Student: The target is a STAS/SEC14 domain-containing protein from Myxococcota, possibly just one domain of it. Its helical site mixes greasy side chains with arginines, so how does a binder cover the former while accommodating the charges of the latter?

The target sequence is MSECIFKWVKKDDLMVGVNTAGPIDDKTWAAFMEDFTAGDFSYYIGGTLGILEVSPVQRRQAAVALREHSMGLVVITDDVLVRGVVTAVSWLGAKVRSFAWKDFDRAMDHINIVDRKQEVTEILDRLRAECLAELEAQREERRRSLHG

The starting 75-residue minibinder is MLLERRYTRAHARRLWRQFDDDERAAARAMARSPRNRPIYERVLDELADEDDDDDPDDPETRAEAMVIAILREDN

Structure prediction before any mutation:
């Protein structure tokens, strides 16, 4: 089972993340949670490029953090399990919603940052490119290890 | 590469198994609220058509229908 690639940046009052399919290793999750709980941003936008496997412990940590933070938060994903997890977290009182990628405009409207849509898109595109490049590098390394 | 997926009963069952106790309790509470019944009522009818053994008054069946209804795309 390949671990996901999860990359994020903070810029001004935005925190934007992108992940690939797979489970999140504990070191990466701890680093993410440290940045996520720092309280120095107003908007979080997360995009998924595959099925993110979040453990029950990781889910609870995220739910607690979300209840304690006043932020505009959306998750952009076509993955049914991720949408289900986000929905469940929202049922526990966290202010989070998920949207399909085709509904990106609606996601920006939901957190009232439509005027910054281009800025968010540029960050998402950069992070997506970085994730895909690392995924390709991992694929090449694995292929070399198996055959070489 | 991202793939659009339809929400089905199989998806809901996989998700339900992954929920913890608090998440399941939240889903049941939402399904119990009379205000939410119109949201999942169509899904209940679809589930009954697929499997005669489903009891539409079963709290678990209603909670699963609520999950499906919330996750369906508005397209």
């Amino acid at each position: 089972m390949s671990e996901c690639i999860f990359k994020w940046v903070k810029k001004d009052d935005l925190m934007v993340g992108v992940n690939t399919a797979g489970p999140i290793d504990d070191k990466t999750w701890a680093a993410f949670m440290e940045d996520f709980t720092a309280g120095d941003f107003s908007y979080y936008i997360g995009g998924t490029l595959g099925i993110l496997e979040v453990s029950p412990v990781q889910r609870r940590q995220a739910a607690v953090a979300l209840r304690e933070h006043s932020m505009g938060l959306v998750v952009i994903t076509d993955d049914v399990l991720v949408r289900g997890v986000v929905t469940a977290v929202s049922w526990l009182g966290a202010k989070v919603r998920s949207f399909a990628w085709k509904d990106f405009d609606r996601a920006m409207d939901h957190i009232n940052i439509v005027d910054r849509k281009q800025e968010v898109t540029e960050i998402l595109d950069r992070l997506r490119a970085e994730c895909l490049a690392e995924l390709e590098a991992q694929r090449e390394e694995r292929r070399r290890s198996l055959h070489g | 590469m991202l793939l659009e997926r339809r929400y089905t009963r199989a998806h809901a069952r996989r998700l339900w198994r992954q929920f913890d106790d608090d998440e399941r309790a939240a889903a049941r509470a939402m399904a119990r609220s009379p205000r939410n019944r119109p949201i999942y009522e169509r899904v209940l009818d679809e589930l009954a058509d697929e499997d005669d053994d489903d009891d539409p008054d079963d709290p678990e069946t209603r909670a699963e229908a609520m999950v499906i209804a919330i996750l369906r795309e508005d397209n």

Tutor: Every structure and binding outcome here comes from computation, not experiment. The starting design has no reliable placement on the target, and each step mutates the running best.

Student: Would A26->I, in the binder's helix 2, bind weaker or stronger than the start?

Tutor: Weaker, the prediction says. Isoleucine adds branched bulk, but neither version docks convincingly, so contacts offer no explanation.

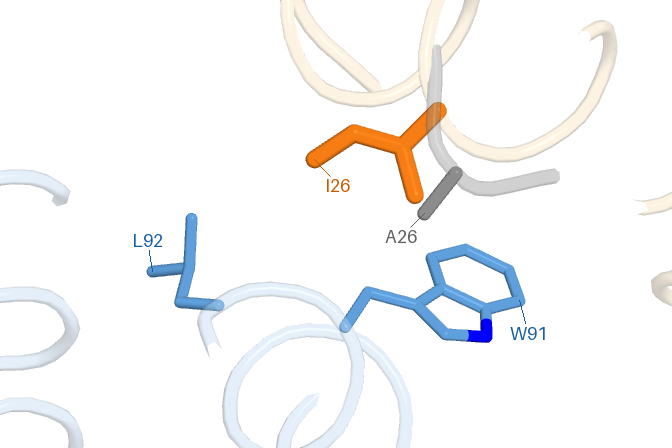
A26->I near target W91 and L92, with the old side chain gray, the new one orange and target residues blue. Dashes in these pictures mark polar contacts in a single prediction; only those that persist from model to model count as bonds in the text.

Student: With L71->Q + E73->M in helix 4, would the binder hold on more firmly?

Tutor: No, less firmly in the model. One mutation adds polarity and the other removes a charge, but the placement stays uncertain and neither can be singled out.

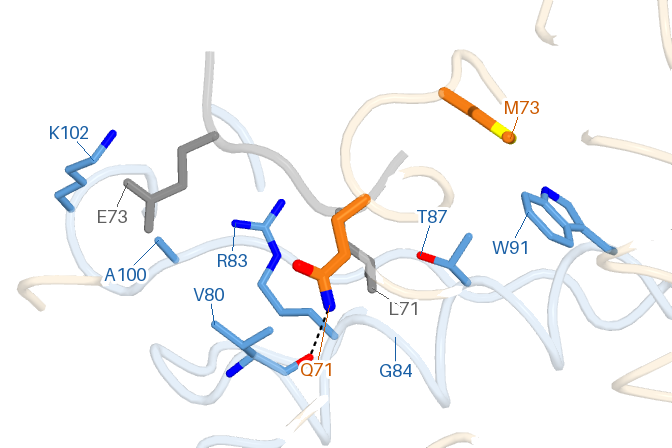
L71->Q + E73->M, with target residues including R83, T87 and W91.

Student: Does E23->Y make it a weaker binder?

Tutor: Yes, it is predicted to be weaker. An aromatic ring replaces an acid in helix 2, again with no dependable contacts to interpret.

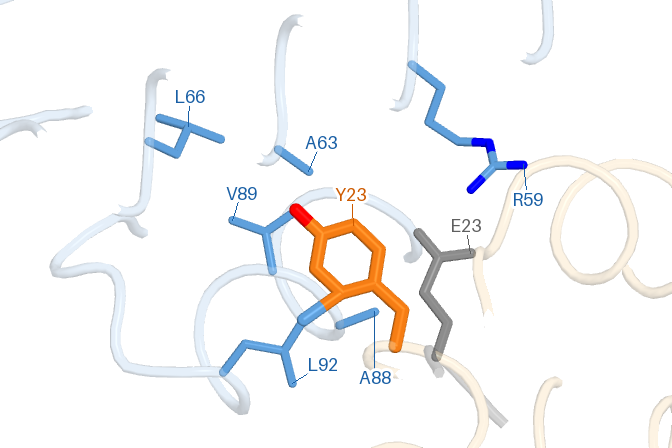
E23->Y near target R59, A88 and L92.

Student: Is E4->D + R14->A a weaker or stronger partner?

Tutor: Stronger, by prediction, and it becomes the running best, now with a credible placement. The binder's D4, in a loop, makes no lasting contact, while A14 in helix 1 grazes target L81. Removing a long, charged side chain beside that leucine may help, though the mutations are not tested separately.

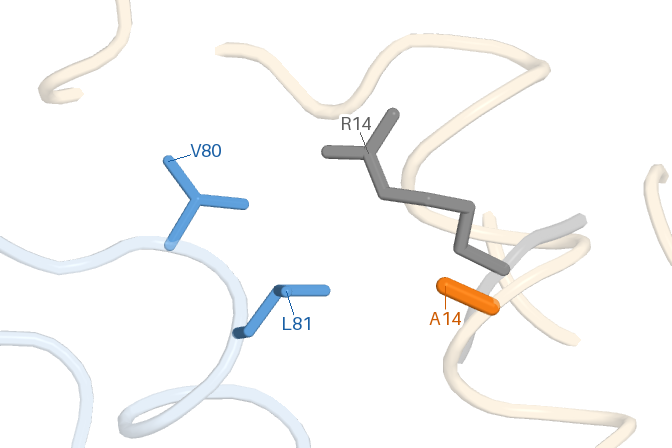
R14->A near target V80 and L81.

Student: How does predicted affinity change with D22->Q + E23->Q + D74->H?

Tutor: It falls, and the placement becomes uncertain. In the running best, helix 2 offers D22 as a salt bridge partner to target R60, and E23 to target R59. E23 also touches target L92, and D74 in helix 4 rests on target T87. Glutamine cannot supply a negative charge, a plausible cost, but the histidine may contribute too.

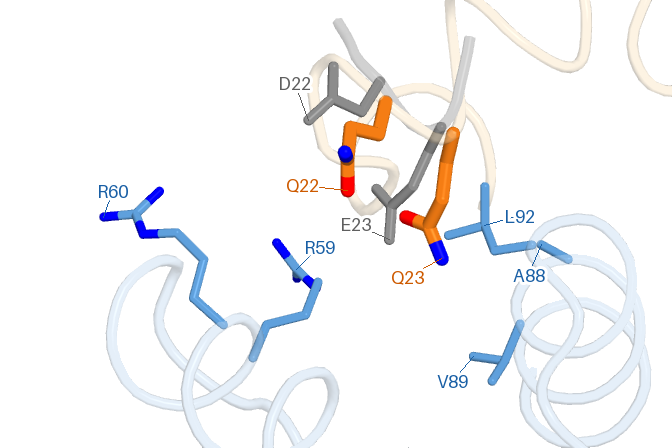
D22->Q + E23->Q near target R59, R60 and L92.

Student: What is the binding consequence of A26->S + D74->N?

Tutor: Decline, as computed. The binder's A26 lies against target W91 and its D74 against T87, whereas the variant has no trustworthy placement. Serine's hydroxyl may suit the tryptophan's face less than a plain methyl does, but this pair alone cannot show that.

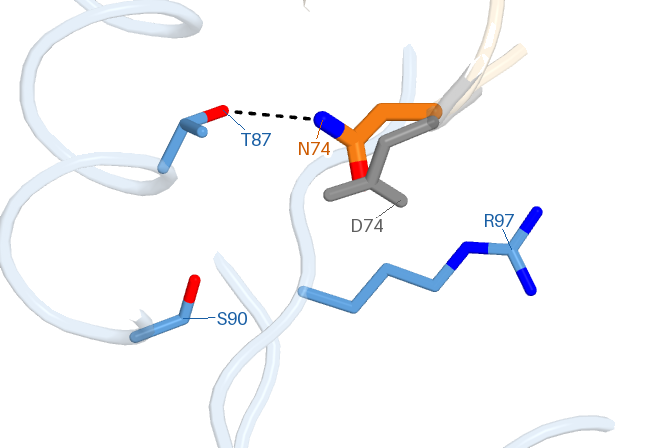
D74->N near target T87, S90 and R97.

Student: Would A27->L + I70->L bind weaker or stronger?

Tutor: Weaker, most likely, with the model no longer sure of the docking. Both original residues, from helices 2 and 4, press against target W91. The replacements are still hydrophobic, so I suspect size or shape matters around that ring.

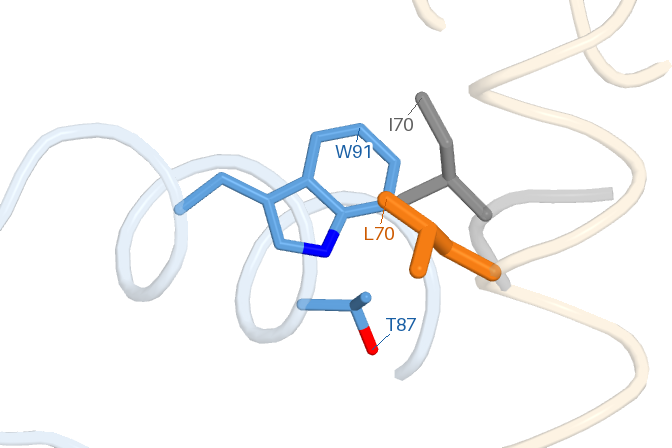
I70->L near target T87 and W91.

Student: Would Y7->H + N75->Q give a firmer hold?

Tutor: No, a looser one is expected. In the running best, the loop residue Y7 covers target V80, and the terminal N75 brushes target R83. The variant has no clear placement. A smaller, more polar ring might cover the valine poorly, although the longer glutamine could also be responsible.

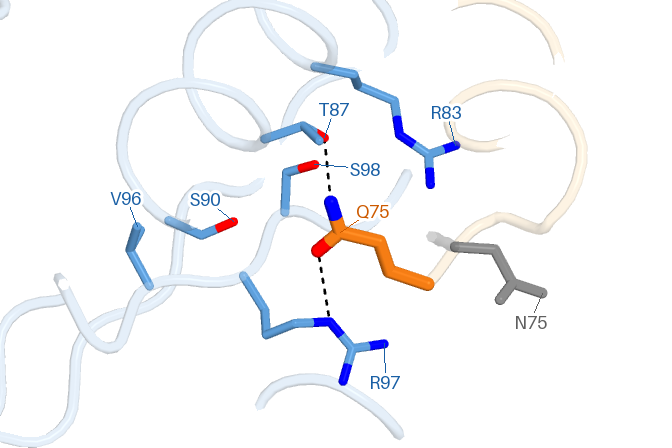
N75->Q with target residues including R83, T87 and R97.

Student: Does D74->N by itself weaken binding?

Tutor: No, it is predicted to be about equivalent, and it is not kept. Where aspartate rests on target T87, asparagine only skims T87 and W91. That points toward A26->S as the trouble in the earlier pair.

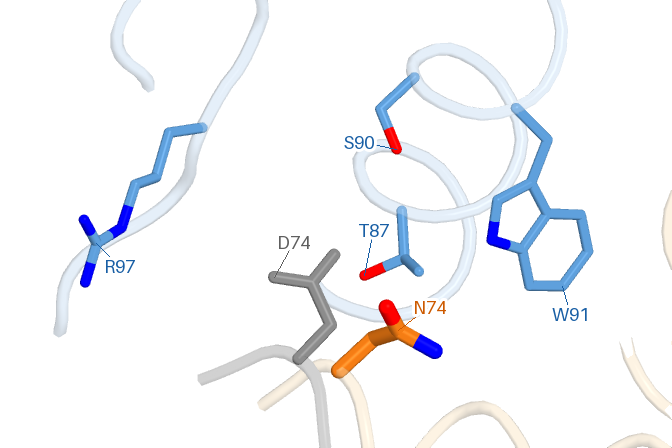
D74->N near target T87, S90, W91 and R97.

Student: Is Q18->S + E23->Q + I70->Y a weaker or stronger partner?

Tutor: Weaker, it appears from the model, which cannot place it reliably. The mutations disturb Q18 in helix 1, which has a backbone hydrogen bond with target R59, along with E23's salt bridge to that arginine and I70's contact with target W91. Any of them could account for the drop.

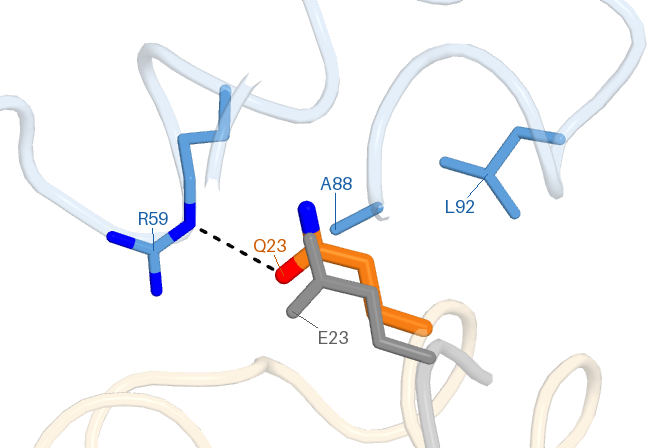
E23->Q near target R59, A88 and L92.

Student: What happens to predicted affinity with D52->G + A63->V + M66->F?

Tutor: It rises, and all three are carried forward. Position 52 in a loop and position 63 in helix 4 make no persistent target contact before or after. M66, also in helix 4, makes none either, but F66 reaches target W91. Ring against ring is an attractive explanation, though this step does not isolate it.

The interface shifts as well. The binder's D22 now meets target L92, I70 meets T87, and D74 gains a backbone hydrogen bond with R83. Meanwhile the binder's H11 leaves V80 and L81, and its L71 leaves T87.

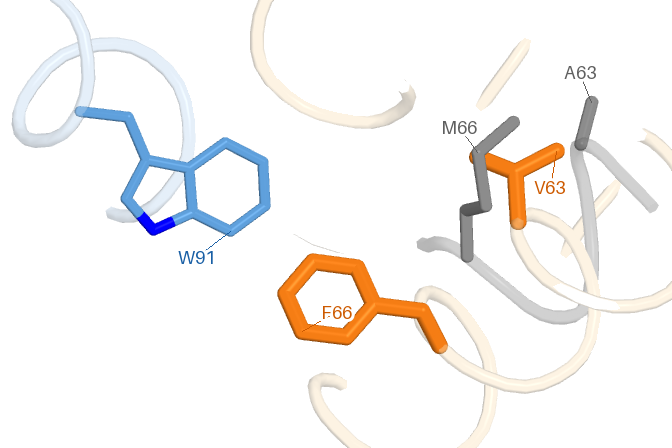
A63->V + M66->F with target W91.

Student: What follows from L15->G + F66->Q + D74->E?

Tutor: Decline, and a steep one in the prediction, with no convincing docking left. In helix 1, L15 covers target L81, G84 and V85; glycine removes that side chain and tends to destabilize helices. Glutamine takes away the ring beside target W91, and glutamate lengthens the residue bonded to R83. Their shares cannot be separated.

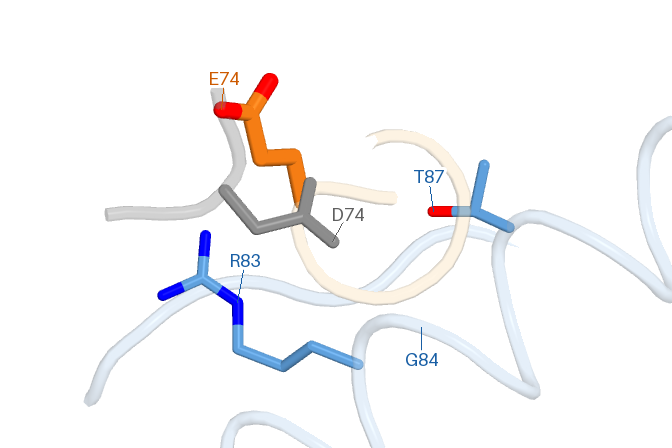
D74->E, laid onto the earlier design's pose, near target R83, G84 and T87.

Student: On the present running best, would D74->N bind weaker or stronger?

Tutor: Much stronger, the model predicts, and it becomes the running best. N74 keeps the backbone hydrogen bond with target R83 and adds a hydrogen bond to T87. Unlike aspartate, asparagine's side chain can donate as well as accept. Since this mutation made little difference earlier, the three intervening mutations presumably position it to use that ability.

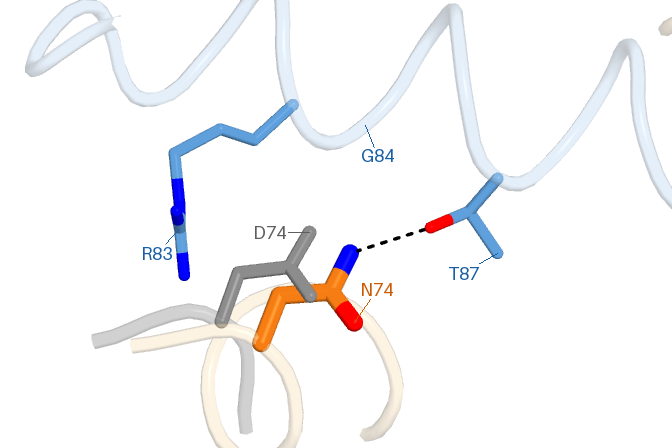
D74->N near target R83, G84 and T87.

Student: Would L15->Y + A26->N hold the target more firmly?

Tutor: No, far less firmly by prediction, and the placement becomes doubtful. Tyrosine may be too large for the place leucine fills against target L81, G84 and V85. Asparagine puts a bigger, polar group where alanine meets target W91. Either could be costly.

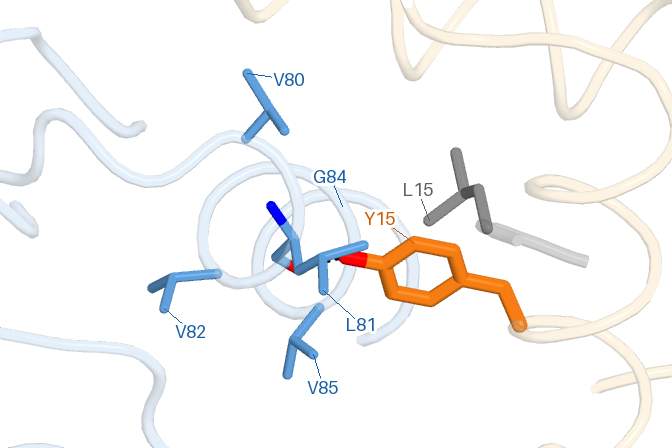
L15->Y near target L81, G84 and V85.

Student: Does F19->V make it a weaker binder?

Tutor: Yes, far weaker as modelled. F19, in the loop between helices 1 and 2, lies across target V85 and A88, and this single mutation leaves no reliable placement. Valine is hydrophobic too, but probably too short to span that surface.

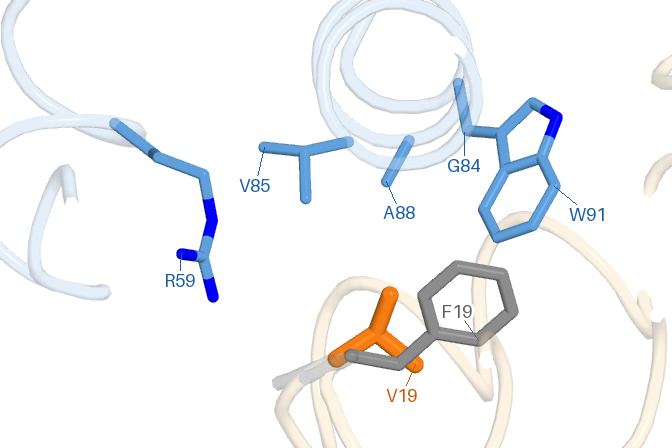
F19->V with target residues including V85, A88 and W91.

Student: Is F19->L + E23->K a weaker or stronger partner?

Tutor: Much weaker, according to the prediction, and its docking is uncertain. Leucine lacks the broad ring that covers target V85 and A88. Lysine puts a positive charge where E23 pairs with target R59 and touches A88. Repulsion is plausible, but position 19 has already proved sensitive alone.

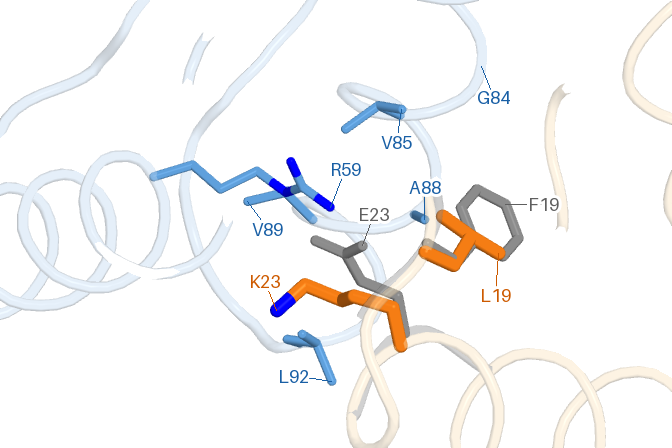
F19->L + E23->K, laid onto the earlier design's pose, near target R59, V85 and A88.

Student: How does predicted affinity respond to F66->S?

Tutor: It falls sharply. Serine makes no stable target contact where phenylalanine meets W91. The binder also loses F19's contact with target V85, I70's with T87 and N74's backbone hydrogen bond with R83. New contacts, H11 with V80 and N74 with T87, do not compensate. This suggests the ring helps seat the wider interface.

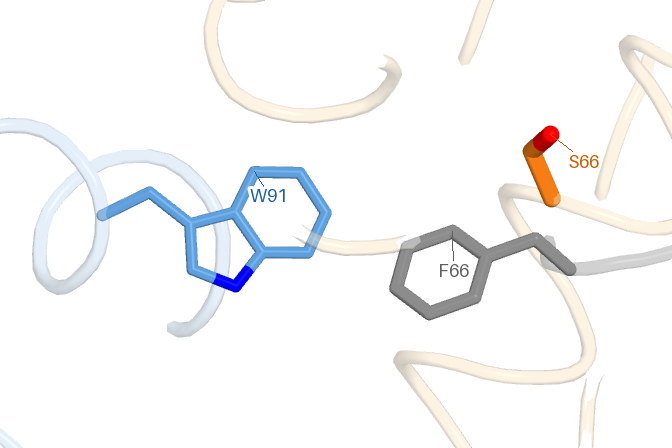
F66->S with target W91.

Student: What does H11->F do to binding?

Tutor: Decline, a large one as computed. Either residue at this helix 1 position only grazes target L81, and the binder's F19 even gains contact with target W91. The contacts do not explain the loss.

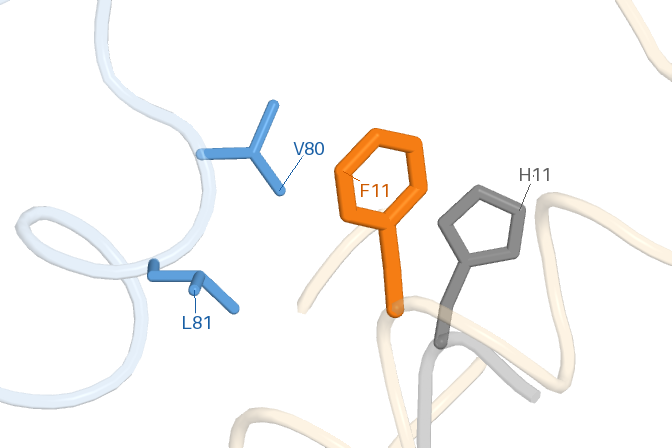
H11->F near target V80 and L81.

Student: Which design comes out best overall?

Tutor: The one carrying E4->D + R14->A + D52->G + A63->V + M66->F + D74->N. It is predicted to bind far better than the start, with a confidently modelled interface.

Its sequence is MLLDRRYTRAHARALWRQFDDDERAAARAMARSPRNRPIYERVLDELADEDGDDDPDDPETRVEAFVIAILRENN

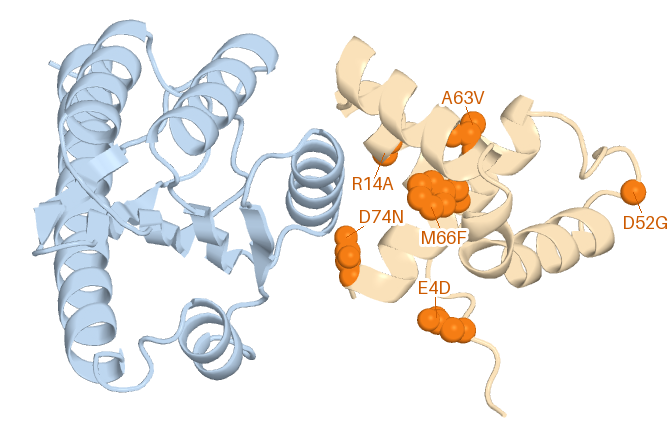
The whole final complex, with the target pale blue, the binder pale orange and side chains that differ from the start as orange spheres.

Student: So what does this target want from a binder?

Tutor: The predictions favor a fitted hydrophobic core. Target W91 is surrounded by the binder's small A26 and A27, its aliphatic M30 and I70, and its aromatic F66. The binder's F19 covers target V85 and A88, while L15, A14 and Y7 cover the stretch from V80 to V85.

Around that core, they favor polar partners: acidic D20 and E23 for target R60 and R59, Q18 for a backbone hydrogen bond with R59, and the amides N74 and N75 for R83 and T87. The evidence from single mutations is clearest for F19, F66 and N74, and N74 helps only in the later background.

They disfavor shrinking either phenylalanine or putting one at position 11. Less certainly, they also discourage removing the acid at 23, replacing L15 or enlarging the alanines beside W91. Added hydrophobicity seems to pay only where its shape fits.